# Designing a nanobody against a VapC family toxin

The target is a type II toxin-antitoxin system VapC family toxin from Rhizobiaceae.

Target sequence: MFLLSTQALMDIICENPDVTGWIRPVPAQNIHASVVSVAHVQAEILATPLEEGREVMDLALRAFVSFARRNNALELFDEGAGAVFSRIAPRDLQVDGDEDLGDMSRMVVATAIDRNLVLIEGSQPYHGQIDGLRVEDPYR

Starting nanobody, numbered sequentially: QVQLVESGGGLVQAGGSLRLSCAASGFRLRVAFMAWYRQAPGKEREWVAAIFAGGSTTKYADSVKGRFTISRDNAKNTVYLQMNSLKPEDTAVYYCYVLFTSGYWGQGTQVTVSA

This is the structural model for those sequences.
């Protein structure tokens, strides 16, 4: 079972062919998303100026969330994920460009570890720094 | 670090054409959504055109439909705006917007259409 990173969720909403092609053979009920990623994507859609582009993205996100909820594939950030988060929050976890992994992304990673889900994310330096994190790269 | 650089603006006579470009650097993956906005003096910034990562979904404001064409080169994370049949009302600063995980704005390029 898989958990979308925030970027992978955004890419699905915006019809990125790398991610949509990767997902096609996967049973849809096996694609999970964190409420943290959904909140992030929703906030960015709302921050997009009010035009037709925003409406298309909003409809796509609502359809995705509705399907994920019906299939018990919408992951909450609960006490279990919180415990994992507290262990990784103070660490130096590197992303491309010599930057540190942000707190919202750490919450998604913590959820993947706690739920034993394979994170769907483009390859990043921090992926090798965390024991128990499994990752699948849809961007090859 | 992330940078958006608009180019191709300038002064043109009514009925003329310009092609704007916006190169989005600092992203190792293709950006999810790219758009053009414009702001005329004393007016609010308004949306002009948008294109999704797939390249087949394009949207235009009614005021530019049929005259402007948006396109993108995903290998370069670059978006283009071909502006034909320009009118004095198209005079504005044109801003590139890209959406990756977060939204980013360019600094703008001036387009001036003289009568």
């Amino acid at each position: 079972m898989f958990l979308l990173s925030t970027q992978a969720l955004m890419d699905i909403i915006c019809e990125n062919p790398d991610v949509t092609g990767w997902i096609r053979p996967v049973p849809a009920q096996n694609i999970h998303a964190s409420v943290v990623s959904v909140a992030h994507v929703q906030a960015e859609i709302l921050a997009t100026p009010l035009e037709e582009g925003r409406e298309v993205m909003d409809l796509a996100l609502r359809a995705f969330v509705s399907f994920a909820r019906r299939n018990n594939a919408l992951e909450l950030f609960d006490e279990g994920a919180g415990a994992v988060f507290s262990r990784i929050a103070p660490r130096d976890l590197q992303v491309d460009g010599d930057e540190d992994l942000g707190d919202m992304s750490r919450m998604v990673v913590a959820t993947a570890i706690d739920r034993n889900l394979v994170l769907i994310e483009g390859s990043q330096p921090y992926h090798g720094q965390i024991d128990g994190l499994r990752v699948e790269d849809p961007y090859r | 670090q992330v940078q958006l650089v608009e180019s191709g603006g300038g002064l043109v006579q009514a009925g003329g054409s310009l092609r704007l470009s916006c190169a989005a650097s600092g992203f190792r993956l293709r950006v999810a959504f790219m758009a053009w906005y414009r702001q005329a003096p004393g007016k609010e910034r308004e949306w002009v055109a948008a294109i999704f990562a797939g390249g087949s979904t394009t949207k235009y404001a009614d005021s530019v439909k049929g005259r402007f064409t948006i396109s993108r080169d995903n290998a370069k994370n670059t978006v283009y705006l071909q502006m034909n049949s320009l009118k004095p009302e198209d005079t504005a600063v044109y801003y590139c917007y890209v959406l990756f995980t977060s939204g980013y704005w360019g600094q703008g390029t001036q387009v001036t259409v003289s009568a």

All structures and binding outcomes here are computed, not measured.

## Step 1: A32P, F52L

Q: Do A32P and F52L give the starting binder better predicted affinity?

A: Yes, far better, and both are kept. In CDR1, Pro32 retains alanine's contact with target Cys14 and adds Met10. In CDR2, Leu52 still meets target Cys14 and Val56 but trades Met57 for Glu15. Proline may stiffen its loop while leucine fits more compactly, though their contributions cannot be separated.

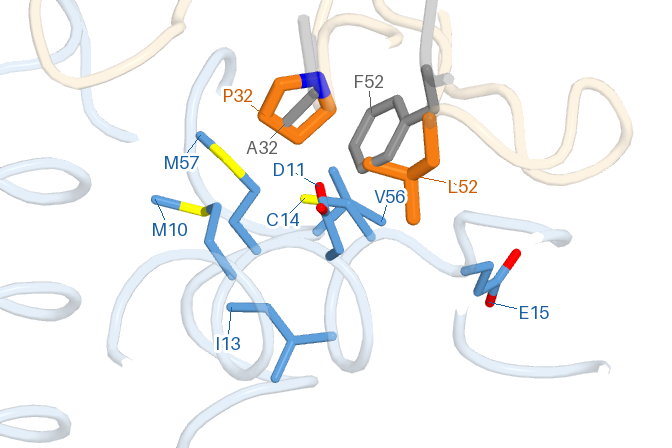
F52L and A32P near target Met10, Cys14, Glu15 and Val56, with old side chains gray, new ones orange and target residues blue. Each close-up shows one of several predicted models, with close polar atoms joined by dashes; some don't hold up in repeat predictions, and the text doesn't count them.

## Step 2: Y97F, L99G

Q: Do Y97F and L99G loosen the modelled hold on the target?

A: Yes, greatly, leaving no reliable binding arrangement. In CDR3, Tyr97 hydrogen-bonds to target Thr48 and lies against Pro49, while Leu99 meets Glu44 and Met57. Losing the hydroxyl, the leucine side chain or both could be responsible.

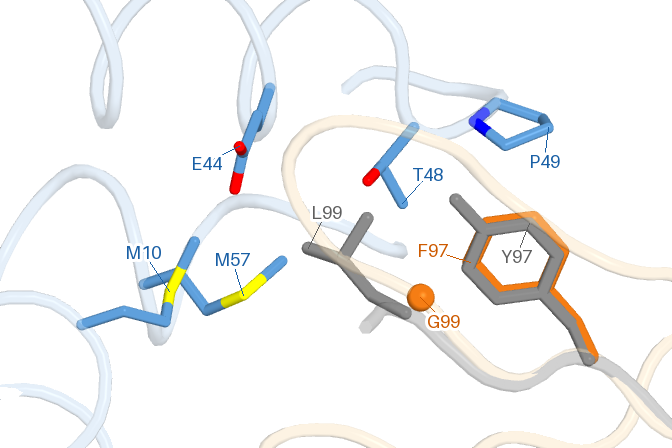
Y97F and L99G, laid onto the earlier design's pose, near target Glu44, Thr48, Pro49 and Met57.

## Step 3: L29G, A53G, F100R

Q: How do L29G, A53G and F100R affect predicted recognition?

A: Recognition suffers badly, and the binder cannot be placed with confidence. Leu29 rests against target Tyr139, Ala53 forms a backbone hydrogen bond with Cys14, and Phe100 only grazes Gln7. The glycines remove nonpolar surface and may make CDR1 and CDR2 too flexible.

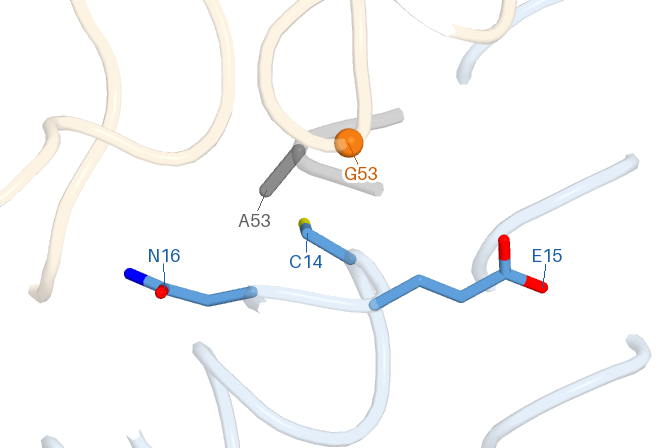
A53G near target Cys14, Glu15 and Asn16.

## Step 4: R28K, L29Y, F33Y

Q: Do R28K, L29Y and F33Y improve predicted affinity over the best design so far?

A: Yes, and all three CDR1 substitutions are kept. Lys28 preserves the salt bridge to target Asp96 and adds a hydrogen bond to Ser123's backbone. Tyr29 reaches beyond target Tyr139 to Gln7 and Gly122. Tyr33 keeps target Met57, gains Thr48 and hydrogen-bonds to Gly53's backbone, which phenylalanine's side chain cannot do. Any of these may contribute.

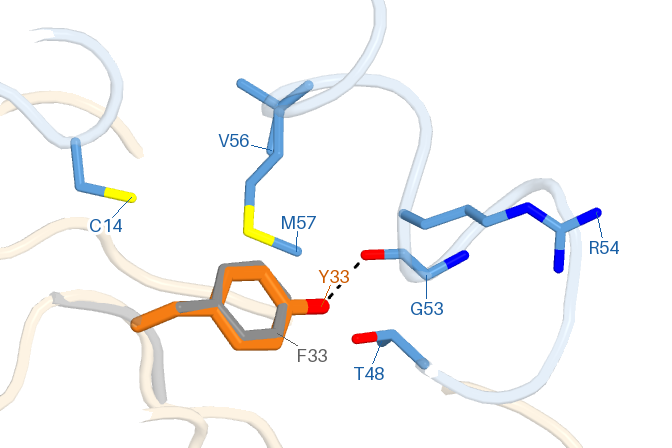
F33Y near target Thr48, Gly53 and Met57.

## Step 5: Y29F, A53V, K59G

Q: Do Y29F, A53V and K59G weaken the predicted hold?

A: Yes, severely. Phe29 loses target Gln7, and Gly59 gives up lysine's contact with Val56. Val53 touches target Cys14, but the backbone hydrogen bond to it shifts to binder Gly54, suggesting that the branched side chain displaces CDR2.

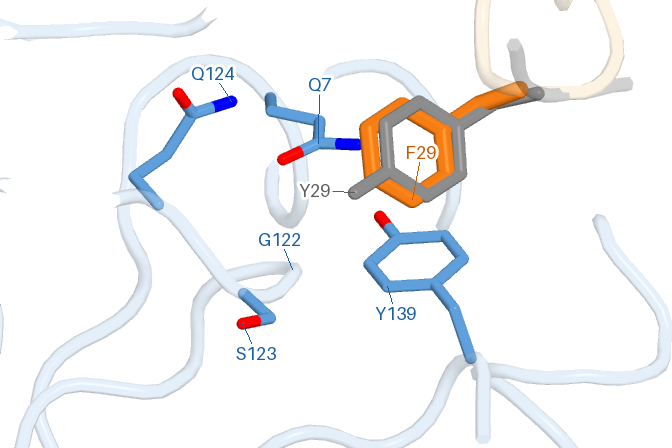
Y29F near target Gln7, Gly122 and Tyr139.

## Step 6: Y29V, T57R

Q: What do Y29V and T57R do to modelled recognition?

A: It becomes much poorer. Val29 keeps only target Tyr139. In CDR2, Arg57 turns threonine's hydrogen bond with target Glu15 into a salt bridge and touches Val56, while binder Leu52 and Lys59 lose their respective contacts with those residues. The new charge pair apparently cannot offset the losses.

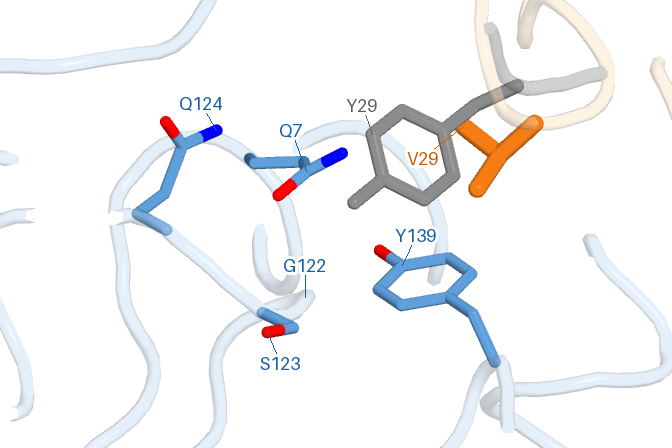
Y29V near target Gln7, Gly122 and Tyr139.

## Step 7: Y33A, L52F

Q: Do Y33A and L52F raise predicted affinity?

A: No, it falls sharply. Ala33 gives up target Thr48, Met57 and the Gly53 hydrogen bond, merely brushing Leu50. Phe52 reaches target Gly53 and Met57 but leaves Glu15, and binder Ala53 loses its backbone bond to Cys14. The added ring seems a poor replacement for the one removed.

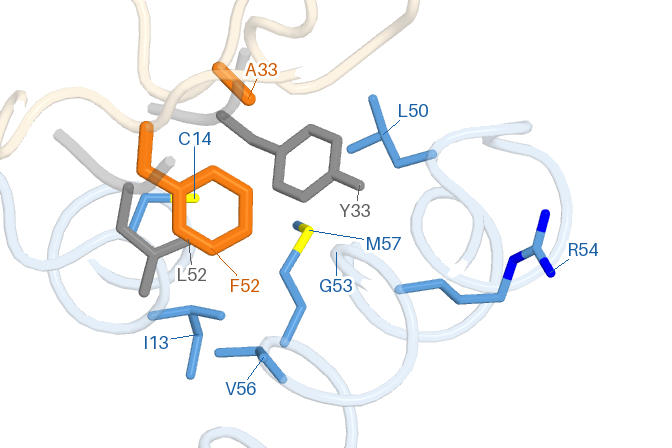
L52F and Y33A near target Cys14, Leu50, Gly53 and Met57.

## Step 8: Y33W, S102N, G103K

Q: Is the computed hold reduced by Y33W, S102N and G103K?

A: Yes, drastically, and no dependable complex emerges. Tryptophan may be too bulky for Tyr33's place among target Thr48, Gly53 and Met57. Ser102 and Gly103 in CDR3 only skim target Glu44, but replacing them could also disturb the loop.

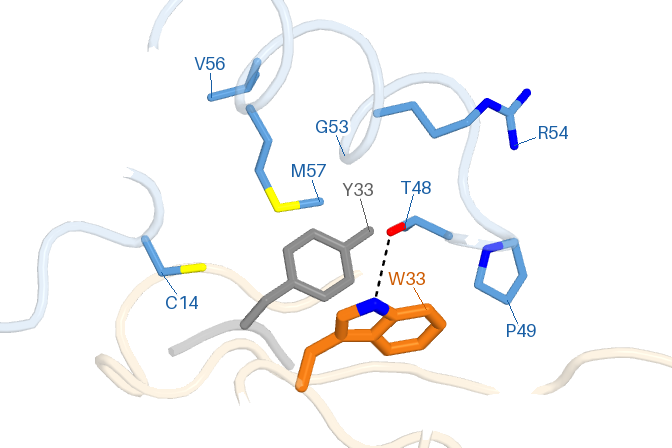
Y33W near target Thr48, Gly53 and Met57.

## Step 9: Y33L, L52I

Q: How does predicted recognition respond to Y33L and L52I?

A: It suffers heavily. Leu33 keeps target Met57 and gains Leu50, but loses Thr48 and the Gly53 hydrogen bond. Ile52 loses target Val56. Both remain hydrophobic, so shape and hydrogen bonding probably matter here too.

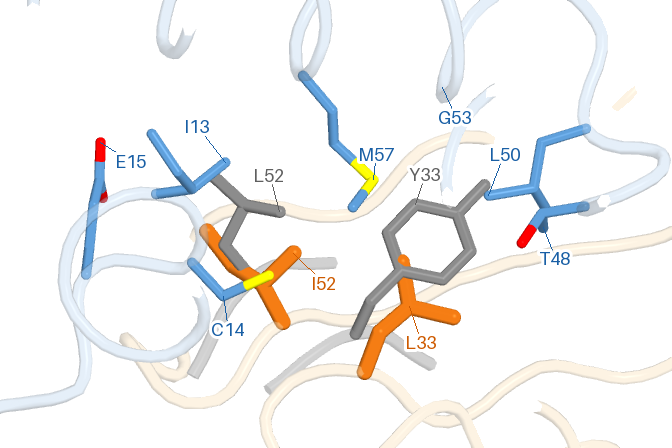
Y33L and L52I near target Cys14, Thr48, Leu50 and Met57.

## Step 10: G54K, Y97H

Q: Do G54K and Y97H bring better predicted affinity?

A: No, far poorer, with no trustworthy placement. Gly54 makes a backbone hydrogen bond with target Glu15, in a stretch of CDR2 that may not accommodate lysine. Histidine, shorter than Tyr97, may fail to reproduce its hydrogen bond to target Thr48.

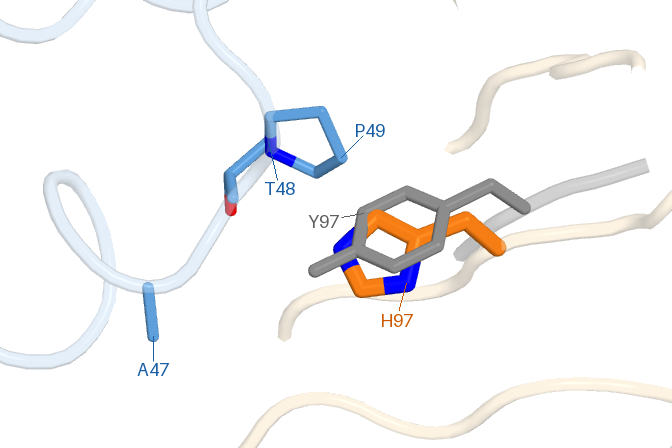
Y97H near target Ala47, Thr48 and Pro49.

## Step 11: Y29Q, L52F

Q: Do Y29Q and L52F loosen the predicted hold?

A: Yes, greatly. Gln29 retains only target Tyr139, and Phe52 again trades Glu15 for Gly53 and Met57. Binder Tyr33 and Tyr37 now hydrogen-bond to target Glu51 instead of the backbones of Gly53 and Pro49. The larger residue at 52 may be shifting its neighbours.

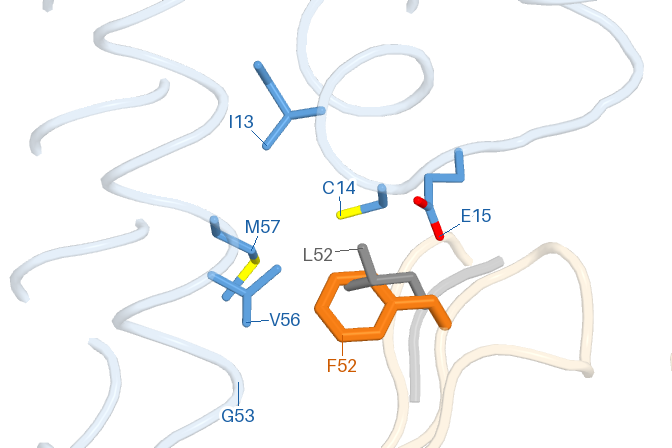
L52F near target Cys14, Glu15, Gly53, Val56 and Met57.

## Step 12: K59M, G103S

Q: What effect do K59M and G103S have on computed recognition?

A: It looks essentially the same, and neither is kept. Met59 touches target Val56 as lysine does, suggesting that the long side chain matters more than its charge. Position 103 stays peripheral, grazing target Ala47 instead of Glu44.

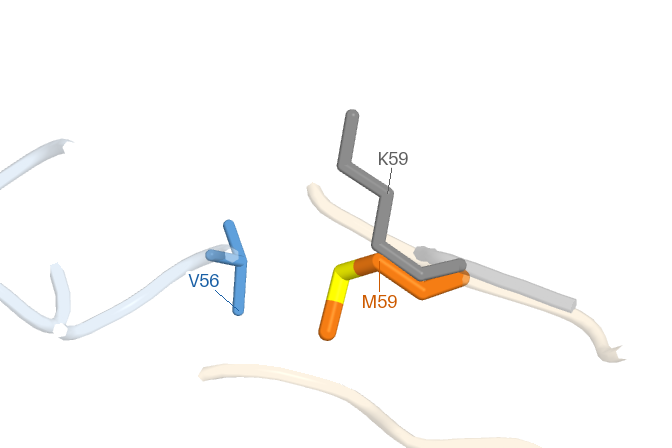
K59M near target Val56.

## Step 13: K59G, Y97M

Q: Do K59G and Y97M improve modelled affinity?

A: No, it is far poorer. Gly59 loses target Val56. Met97 still touches target Thr48 but loses both the hydrogen bond and Pro49. Tyrosine's combination of ring and hydroxyl appears hard to replace, though Gly59 may share the blame.

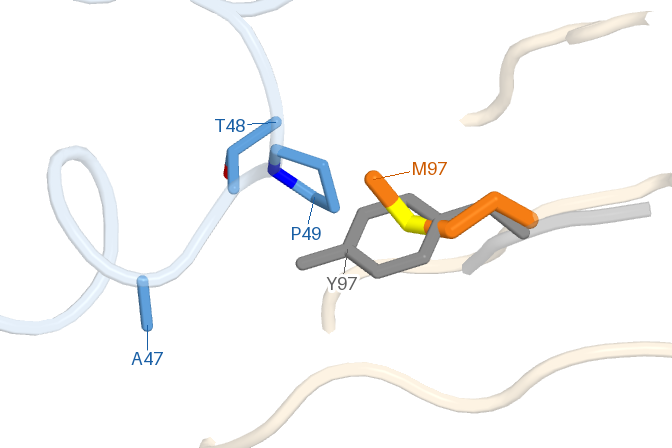
Y97M near target Thr48 and Pro49.

## Step 14: Y29I, P32S, L52F

Q: Do Y29I, P32S and L52F reduce the predicted hold?

A: Yes, severely, and the binder's placement becomes uncertain. Ile29 lacks the ring that reaches target Gln7 and Gly122, Ser32 puts a polar group where proline meets Met10 and Cys14, and Phe52 adds bulk beside Val56. No single cause can be identified.

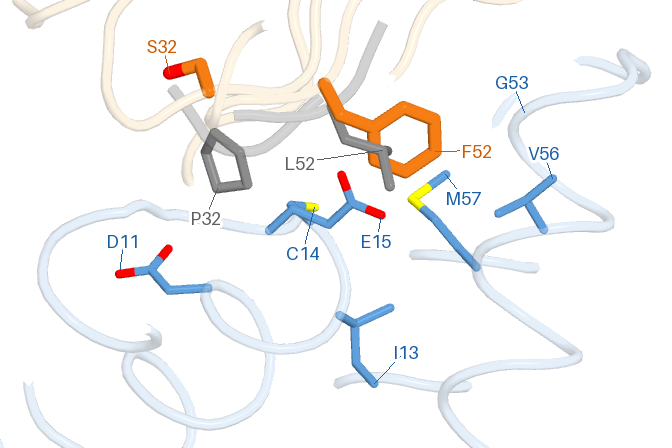
L52F and P32S near target Cys14, Glu15, Val56 and Met57.

## Step 15: P32F, G54S

Q: How do P32F and G54S change predicted recognition?

A: It worsens greatly. Phe32 adds target Gln7 and Asp11 to Met10 and Cys14, while Ser54 keeps the backbone bond to Glu15 and adds a further hydrogen bond. These contacts do not explain the decline, but the loops may depend on the backbone shapes that proline and glycine favor.

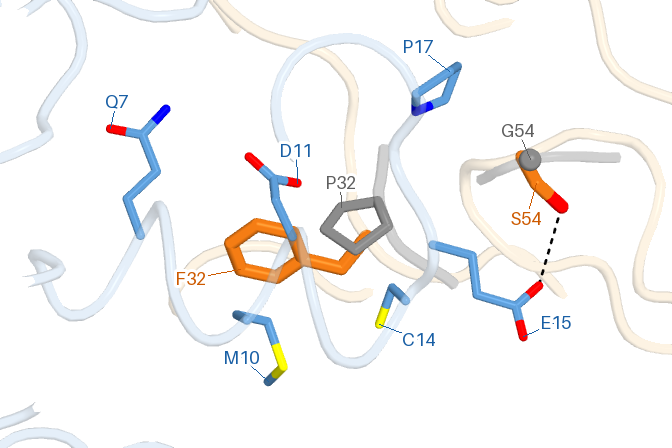
P32F and G54S near target Gln7, Met10, Asp11, Cys14 and Glu15.

## Step 16: R30K, T101H

Q: Do R30K and T101H give better predicted affinity than the best design so far?

A: Yes, and both are kept. In CDR1, Lys30 preserves arginine's salt bridge to target Asp18 and contact with Pro17, and adds Asn16. In CDR3, His101 only skims target Glu44, as threonine does. The Asn16 contact may help, but neither substitution is tested alone.

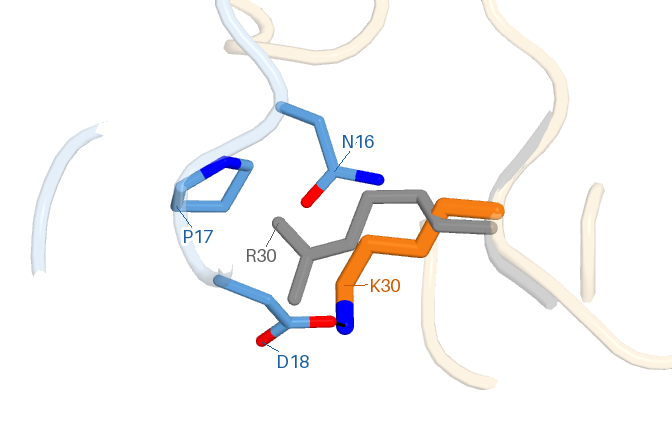
R30K near target Asn16, Pro17 and Asp18.

## The final design

The best design overall carries R28K, L29Y, R30K, A32P, F33Y, F52L and T101H. Its interface is modelled with confidence, and it is predicted to bind far better than the starting nanobody.

Final sequence: QVQLVESGGGLVQAGGSLRLSCAASGFKYKVPYMAWYRQAPGKEREWVAAILAGGSTTKYADSVKGRFTISRDNAKNTVYLQMNSLKPEDTAVYYCYVLFHSGYWGQGTQVTVSA

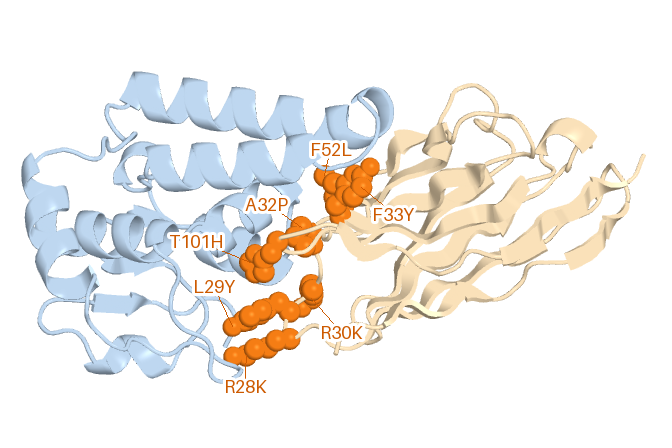
The whole final complex, with the target pale blue, the binder pale orange and side chains that differ from the start as orange spheres.

## What this target wants

The predictions favor lysines at binder positions 28 and 30, paired with target Asp96 and Asp18, and tyrosine at 29 against Tyr139. Around target Met10, Cys14 and Glu15, they favor compact residues: Pro32, Leu52, and Ala53 and Gly54 with their backbone hydrogen bonds. Binder Thr57 also hydrogen-bonds to Glu15, and a long side chain at 59, lysine or methionine, covers Val56.

Along the target's Thr48 to Met57 stretch, they favor Tyr33 and Tyr97, each combining ring contacts with a hydrogen bond. Binder Leu99 and framework Tyr37, Trp47 and Trp105 complete this surface.

They disfavor replacing the tyrosines at 29, 33 or 97, restoring phenylalanine at 52, enlarging 32 or 54, and cutting contacting side chains back to glycine. Because every substitution comes with others, these preferences are inferred from combinations, and extra contacts alone do not ensure better predicted binding.